User: The target is the methylated-DNA-[protein]-cysteine S-methyltransferase DNA binding domain-containing protein from Candidatus Saccharibacteria.

Target sequence: MSPKASFRQRIEELMAQVPAGEVATYGDLAGLAGQANASRIVGGIAHFGDPDLPWHRLVNRFGGLASGFHGGREAQAQLLEAEGVHCTNHIVDNFEALRWRPGQLSDQERAR

Starting binder: QRLDTSREIAEALTEGARRFLKAHGLPQDIPPFPATDEGDSGEGDVVPAELARAHPDEFFDTLVEALND

The two are predicted to dock like this:
């Protein structure tokens, strides 16, 4: 990890890693980027960030969808549903089971 | 409820935005950021949007610095 990477760059690098079928919270990305208190700034980055990144997989600490997402919570929900992530009342069903865990290394990486 | 923590964060972000404006020679008399959840602020956390889009790394790093003050 380059020591010169901006906070925005670190967040976007993390966002790119969240696979289809999983979700991360704003706080998850903030903490992994080294600024655990900056979850609200992550929301701002998601709004202005690279549109090709999977920002629809970013949810709040309750698994709740974002009213600020382009097209609103309904649009975010439709993208998640297309990936097999089901939502009820704009909250991700079974949220904790679908929560991305980037510290989960491959068997080879863990064996090192 | 976490109202005080959200207000403190919103105040710090408002200060960060004002620092960013000052650094670019712009008026700093912006309204305070609302105390909202992360996904609900949209463009309200980025002021002015055109300048932030031109200098995104500086803007967001300035906000981080303000939080850590």

Model: All structures and binding outcomes here are computed predictions, not measurements.

User: What do the binder mutations E38M and L67I do?

Model: Loop residue Glu38 touches target Tyr26 and Arg40 and hydrogen-bonds to Ser39; Leu67, in helix 3, meets target Asn37, Ala38 and Ile41. Predicted binding is essentially unchanged, so the start remains the baseline. Met38 finds no steady partner, while Ile67, similarly hydrophobic, keeps leucine's contacts.

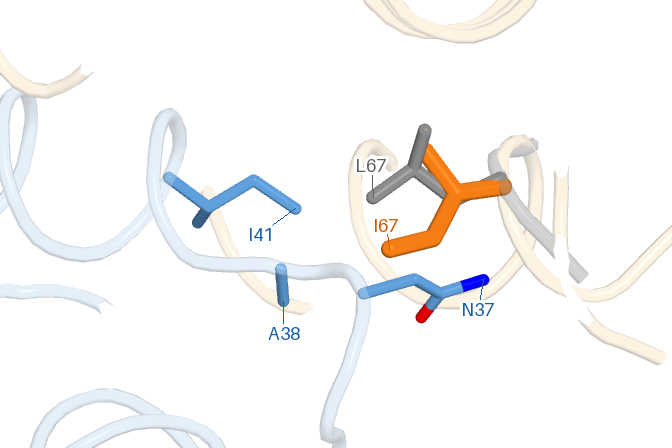
L67I beside target Asn37, Ala38 and Ile41, with the old side chain gray, the new orange and target residues blue. In every panel, a dashed line is a polar contact in that particular model; a bond that most other predictions lack is treated as absent in the text.

User: What about E43Q with D57K?

Model: Loop residue Glu43 rests against target His47; Asp57, in helix 3, bonds to target Ser6 and Arg8. This design ranks far lower. The binder shifts, Gln43 meets target Gly68, and Lys57 loses both bonds. Placing a positive charge beside target Arg8 probably contributes.

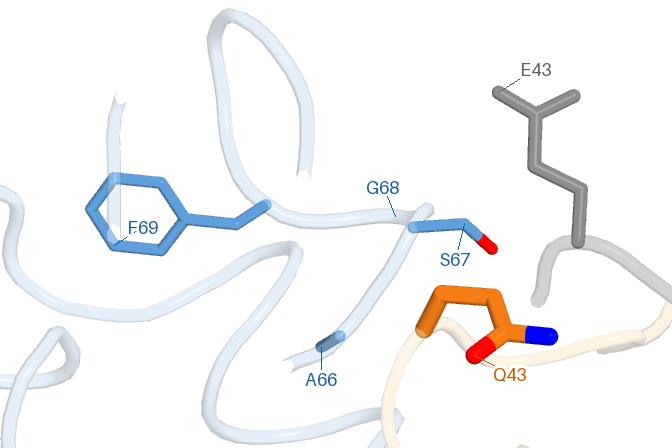
E43Q near target Ala66, Ser67, Gly68 and Phe69.

User: And D40Y with P56Y?

Model: Loop residue Asp40 bonds to target Ser67 and Arg73; Pro56, in helix 3, touches target Arg8. Predicted binding is reduced. Tyr40 reaches target Gly43, His47 and Gly68, and Tyr56 adds target Phe48, but binder Glu38 leaves target Tyr26 and Ser39. The added bulk may displace the loop.

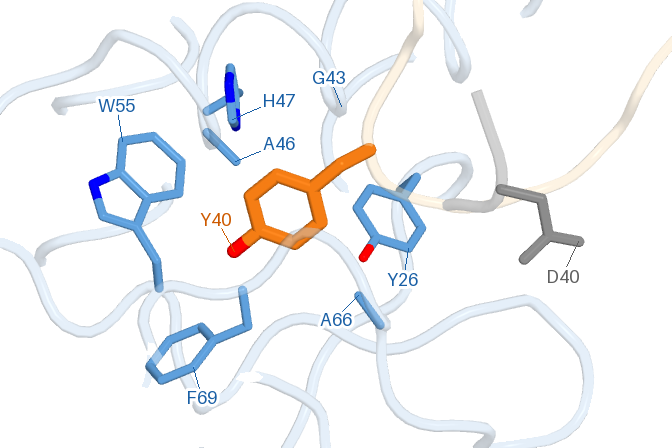
D40Y near target Tyr26, Gly43 and His47.

User: How do D45E and F60L fare?

Model: Loop residue Asp45 forms a salt bridge with target Arg40; Phe60, in helix 3, covers target Arg8, Ile41, Gly44 and Ile45. The pair is predicted to destabilize the complex greatly. Glu45 loses the bridge, and Leu60 trades target Ile41 and Gly44 for Phe48, probably filling this hydrophobic patch less well.

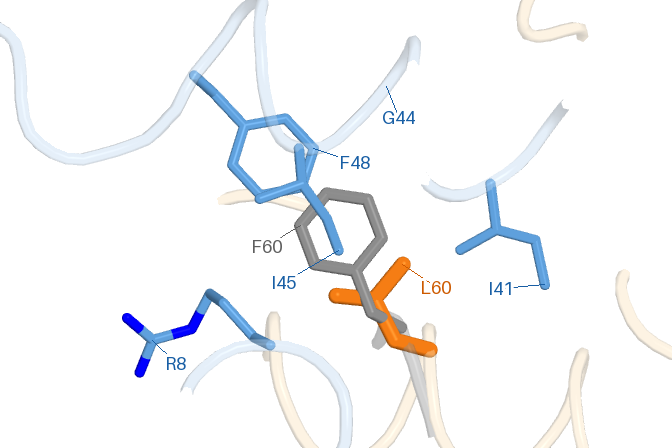
F60L against target Arg8, Ile41, Gly44, Ile45 and Phe48.

User: What happens with D57E and V64Q?

Model: Asp57 engages target Ser6 and Arg8; Val64, also in helix 3, touches target Phe7, Gln35 and Ile41. The design is far less likely to bind, by the model. No reliable arrangement emerges, so I can only suspect that the longer, polar side chains fit poorly.

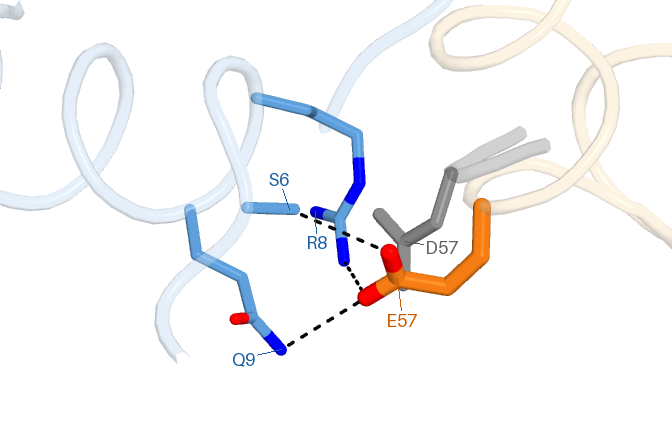
D57E beside target Ser6, Arg8 and Gln9.

User: And D4L with F33L?

Model: Both lie in loops: Asp4 has no steady partner, and Phe33 grazes target Arg40. Predicted binding is improved, making this the baseline. Leu4 lies against target Asn37 and hydrogen-bonds to it through the backbone, while binder Gln1 and Arg2 gain bonds to target Ala36 and Asn37, respectively. Leu33 remains peripheral, so a better-seated N-terminus is the likely explanation, though neither mutation is isolated.

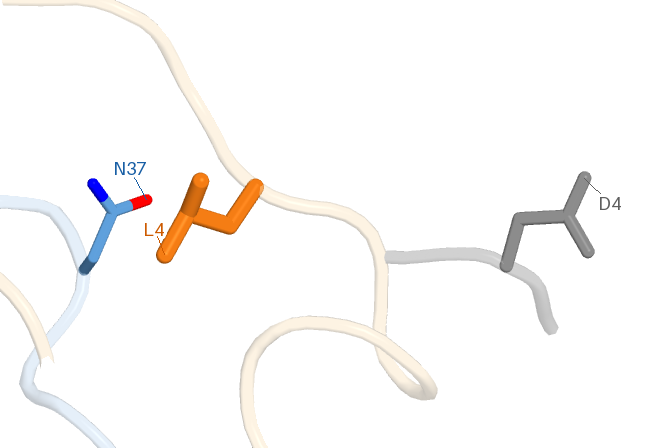
D4L beside target Asn37.

User: What do T36P and E38D do on that baseline?

Model: Loop residue Thr36 brushes target Arg40; Glu38 contacts target Tyr26, Ser39 and Arg40. The result is inferior by the score. Pro36 leans on target Arg40 and Asp38 switches to target Arg61, while binder Gly39 loses its backbone bond to target Gly68. Aspartate may be too short for glutamate's site.

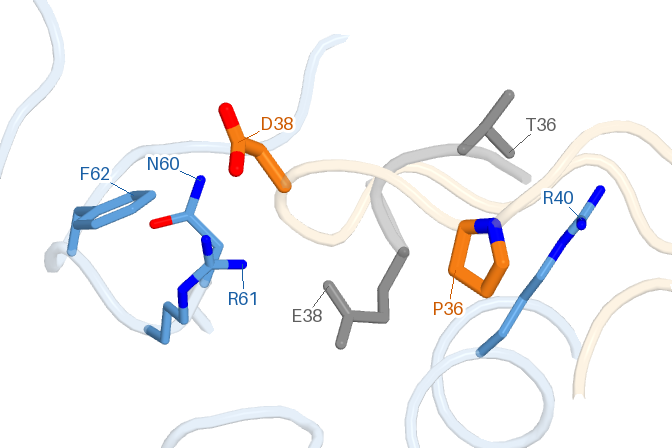
E38D and T36P near target Arg40, Asn60 and Arg61.

User: How about A35D with D40R?

Model: Loop residue Ala35 skims target Arg40; Asp40 bonds to target Ser67 and Arg73. The ranking hardly moves, and the baseline stays. Neither replacement makes much contact, but a new backbone bond from binder Thr36 to target Arg40 may offset the losses.

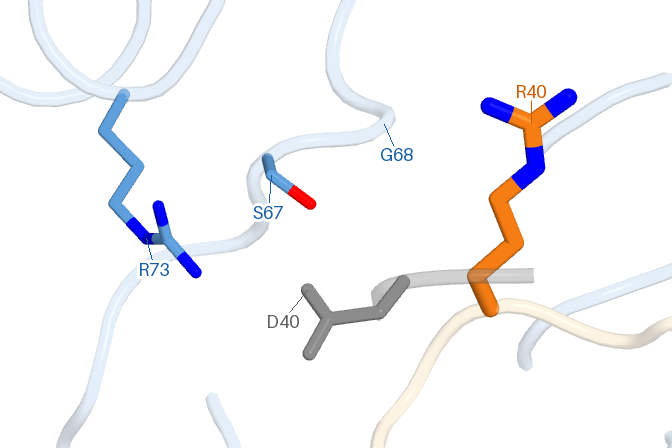
D40R near target Ser67, Gly68 and Arg73.

User: And D40S with F60W?

Model: Asp40 has those same partners, and Phe60 here covers target Ile41, Gly44, Ile45 and Phe48. Predicted binding is sharply reduced, with no dependable placement. Since the previous design tolerates losing Asp40, an oversized tryptophan seems the likelier cause.

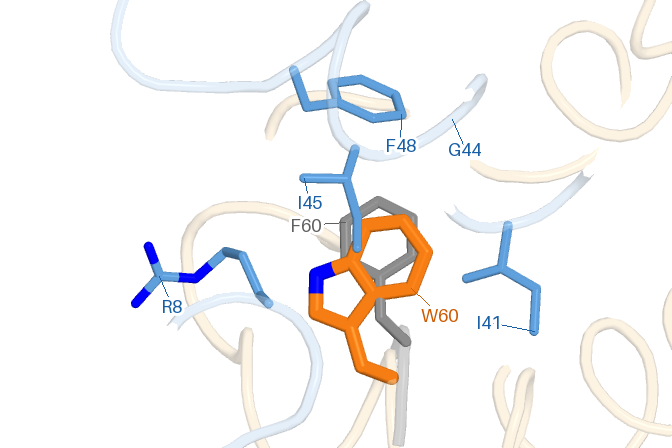
F60W overlaid on the baseline pose, near target Ile41, Gly44, Ile45 and Phe48.

User: What about L33F with E43L?

Model: Leu33 grazes target Arg40, with which Glu43 forms a salt bridge in this baseline. The design ranks about level and is not kept. Phe33 stays peripheral, and Leu43 meets target Gly44, perhaps balancing the lost bridge and the bonds binder Asp40 also gives up.

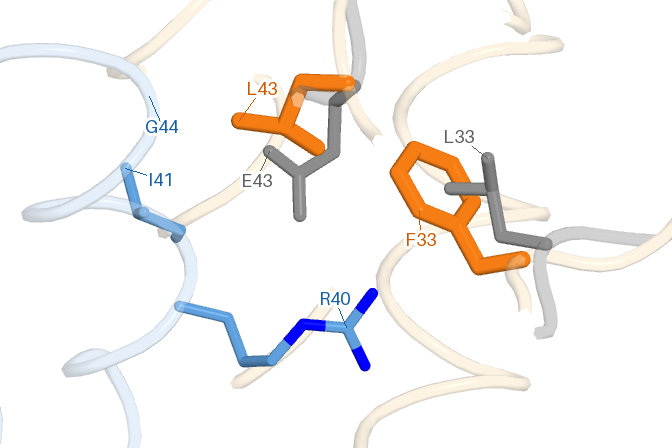
E43L and L33F near target Arg40, Ile41 and Gly44.

User: What comes of L3N and D61F?

Model: Loop residue Leu3 lightly touches target Ala36 and Asn37; Asp61, in helix 3, contacts target Ser6 and hydrogen-bonds to the Phe7 backbone. This design is far inferior by the score and has no convincing pose. Phenylalanine's side chain cannot make that hydrogen bond, a plausible cause.

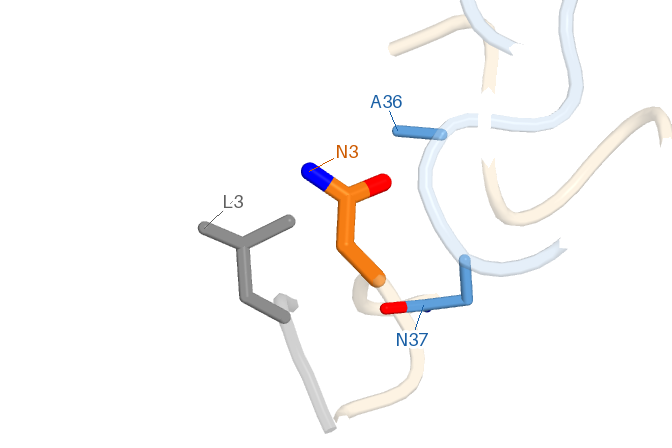
L3N overlaid on the baseline pose, beside target Ala36 and Asn37.

User: And D40A with P56V?

Model: Asp40 engages target Ser67 and Arg73, and Pro56 meets target Arg8. The pair ranks much lower, and the binder's placement is uncertain. Proline often suits the start of a helix, so valine may unsettle helix 3, but no contacts confirm this.

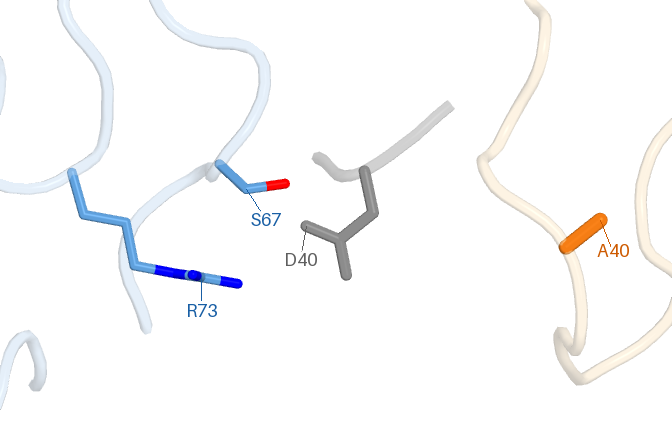
D40A overlaid on the baseline pose, near target Ser67 and Arg73.

User: How do T36P and E43F fare?

Model: Thr36 brushes target Arg40, and Glu43 pairs with its charge. Predicted binding is about unchanged, so the baseline holds. Pro36 makes little contact, while Phe43 spreads over target Arg40, Ile41 and Gly44. Losing the salt bridge and binder Asp40's bonds, or stiffening the loop, may cancel that gain.

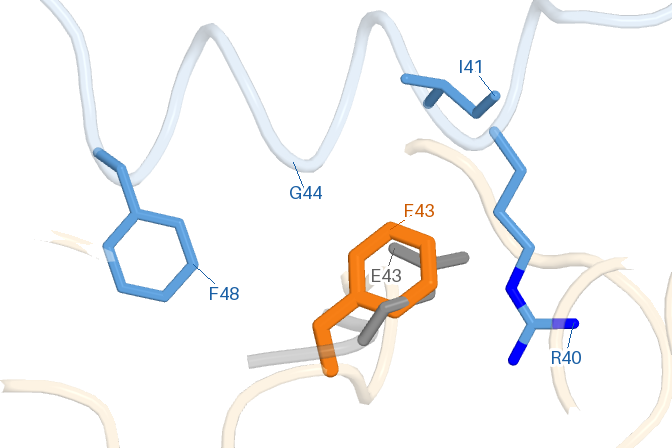
E43F near target Arg40, Ile41, Gly44 and Phe48.

User: What about E43F with A52I?

Model: Glu43 pairs with target Arg40; Ala52, in helix 2, touches target Phe48. These mutations are predicted to stabilize the complex and join the baseline. Phe43 again covers target Arg40, Ile41 and Gly44, while binder Ile52 and Ala49 both meet target Phe48. Isoleucine's larger hydrophobic surface may help, but the previous design also carries Pro36, so the credit cannot be separated.

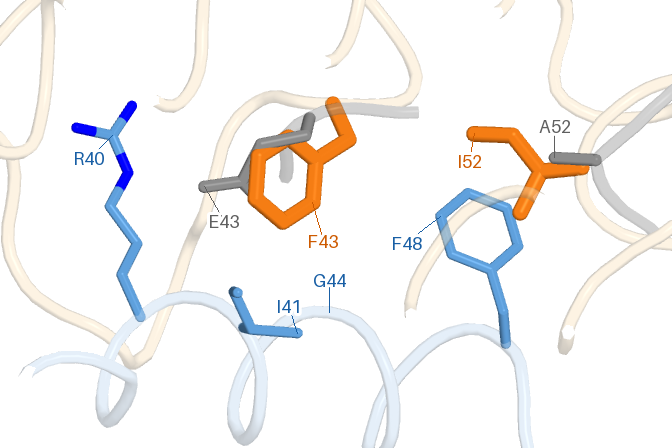
E43F and A52I against target Arg40, Ile41, Gly44 and Phe48.

User: And L33D with E38T?

Model: Leu33 skims target Arg40; Glu38 contacts target Tyr26, Ser39 and Arg40. By the model, this design is less likely to bind. Asp33 gains a salt bridge to target Arg40, but Thr38 has no steady partner, and binder Gly39 and Ser41 lose backbone bonds, suggesting a loosened loop.

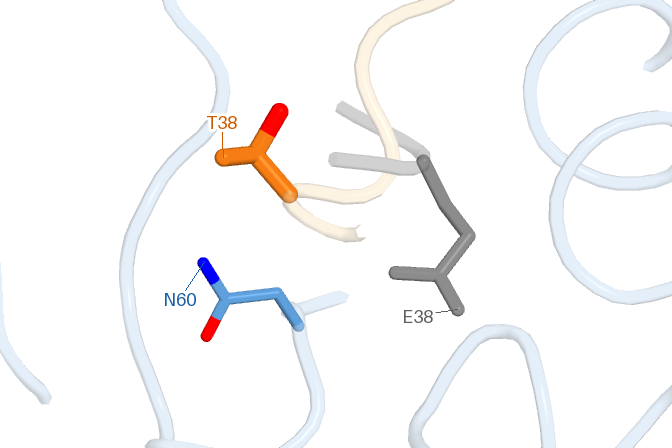
E38T near target Asn60.

User: What do L4M and F60L do?

Model: Leu4 sits against target Asn37; Phe60 covers target Ile41, Gly44, Ile45 and Phe48. The design ranks lower. Met4 preserves leucine's contacts, whereas Leu60 trades target Gly44 and Phe48 for Arg8, and binder Asp61 loses its bond to target Phe7. The missing ring probably matters most.

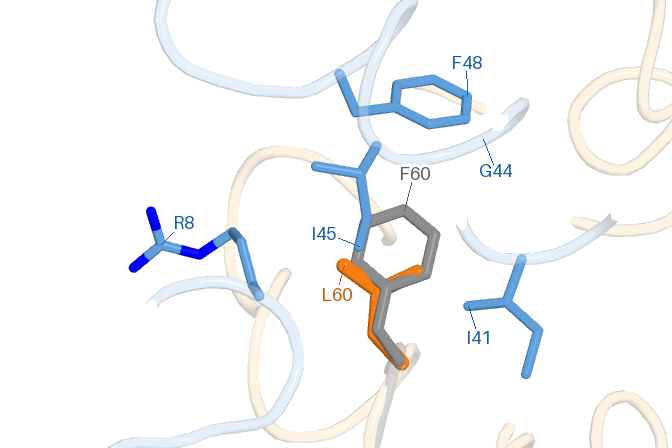
F60L among target Arg8, Ile41, Gly44, Ile45 and Phe48.

User: Which design is best overall?

Model: The one carrying D4L, F33L, E43F and A52I ranks far higher than the start, with a confidently predicted interface.

Its sequence: QRLLTSREIAEALTEGARRFLKAHGLPQDIPPLPATDEGDSGFGDVVPAELIRAHPDEFFDTLVEALND

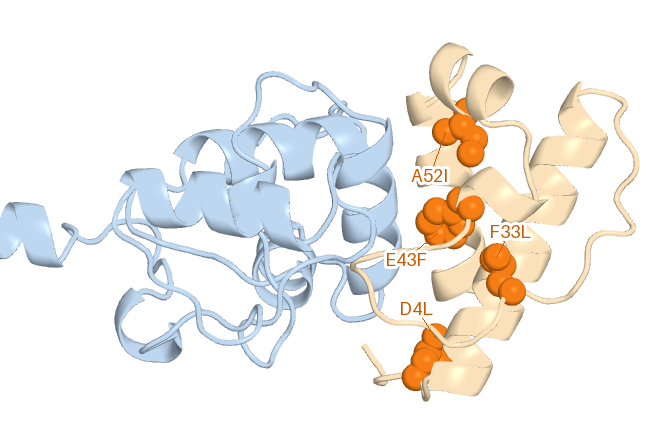
The final complex, with the target pale blue, the binder pale orange and side chains that differ from the start as orange spheres.

User: What does this target want from a binder?

Model: Because the mutations come in pairs, individual roles are inferred. The predictions favor an intact binder helix 3: Phe60 on the hydrophobic patch around target Ile41, Gly44 and Ile45, Pro56 and Asp57 beside target Arg8, and Asp61 and compact, nonpolar Val64 at target Phe7.

They also favor hydrophobic side chains around that core: Phe43 over target Arg40, Ile41 and Gly44, together with Ile52 on target Phe48, and Leu4 by target Asn37. Glutamate is the safest choice at binder position 38, although a design with methionine holds level. Binder positions 33 and 67 appear to accept similar hydrophobic residues, and Asp40's bonds seem dispensable.

The predictions disfavor designs that shrink or enlarge binder Phe60, replace Pro56, Asp57, Asp61 or Val64, or put a short polar side chain at position 38.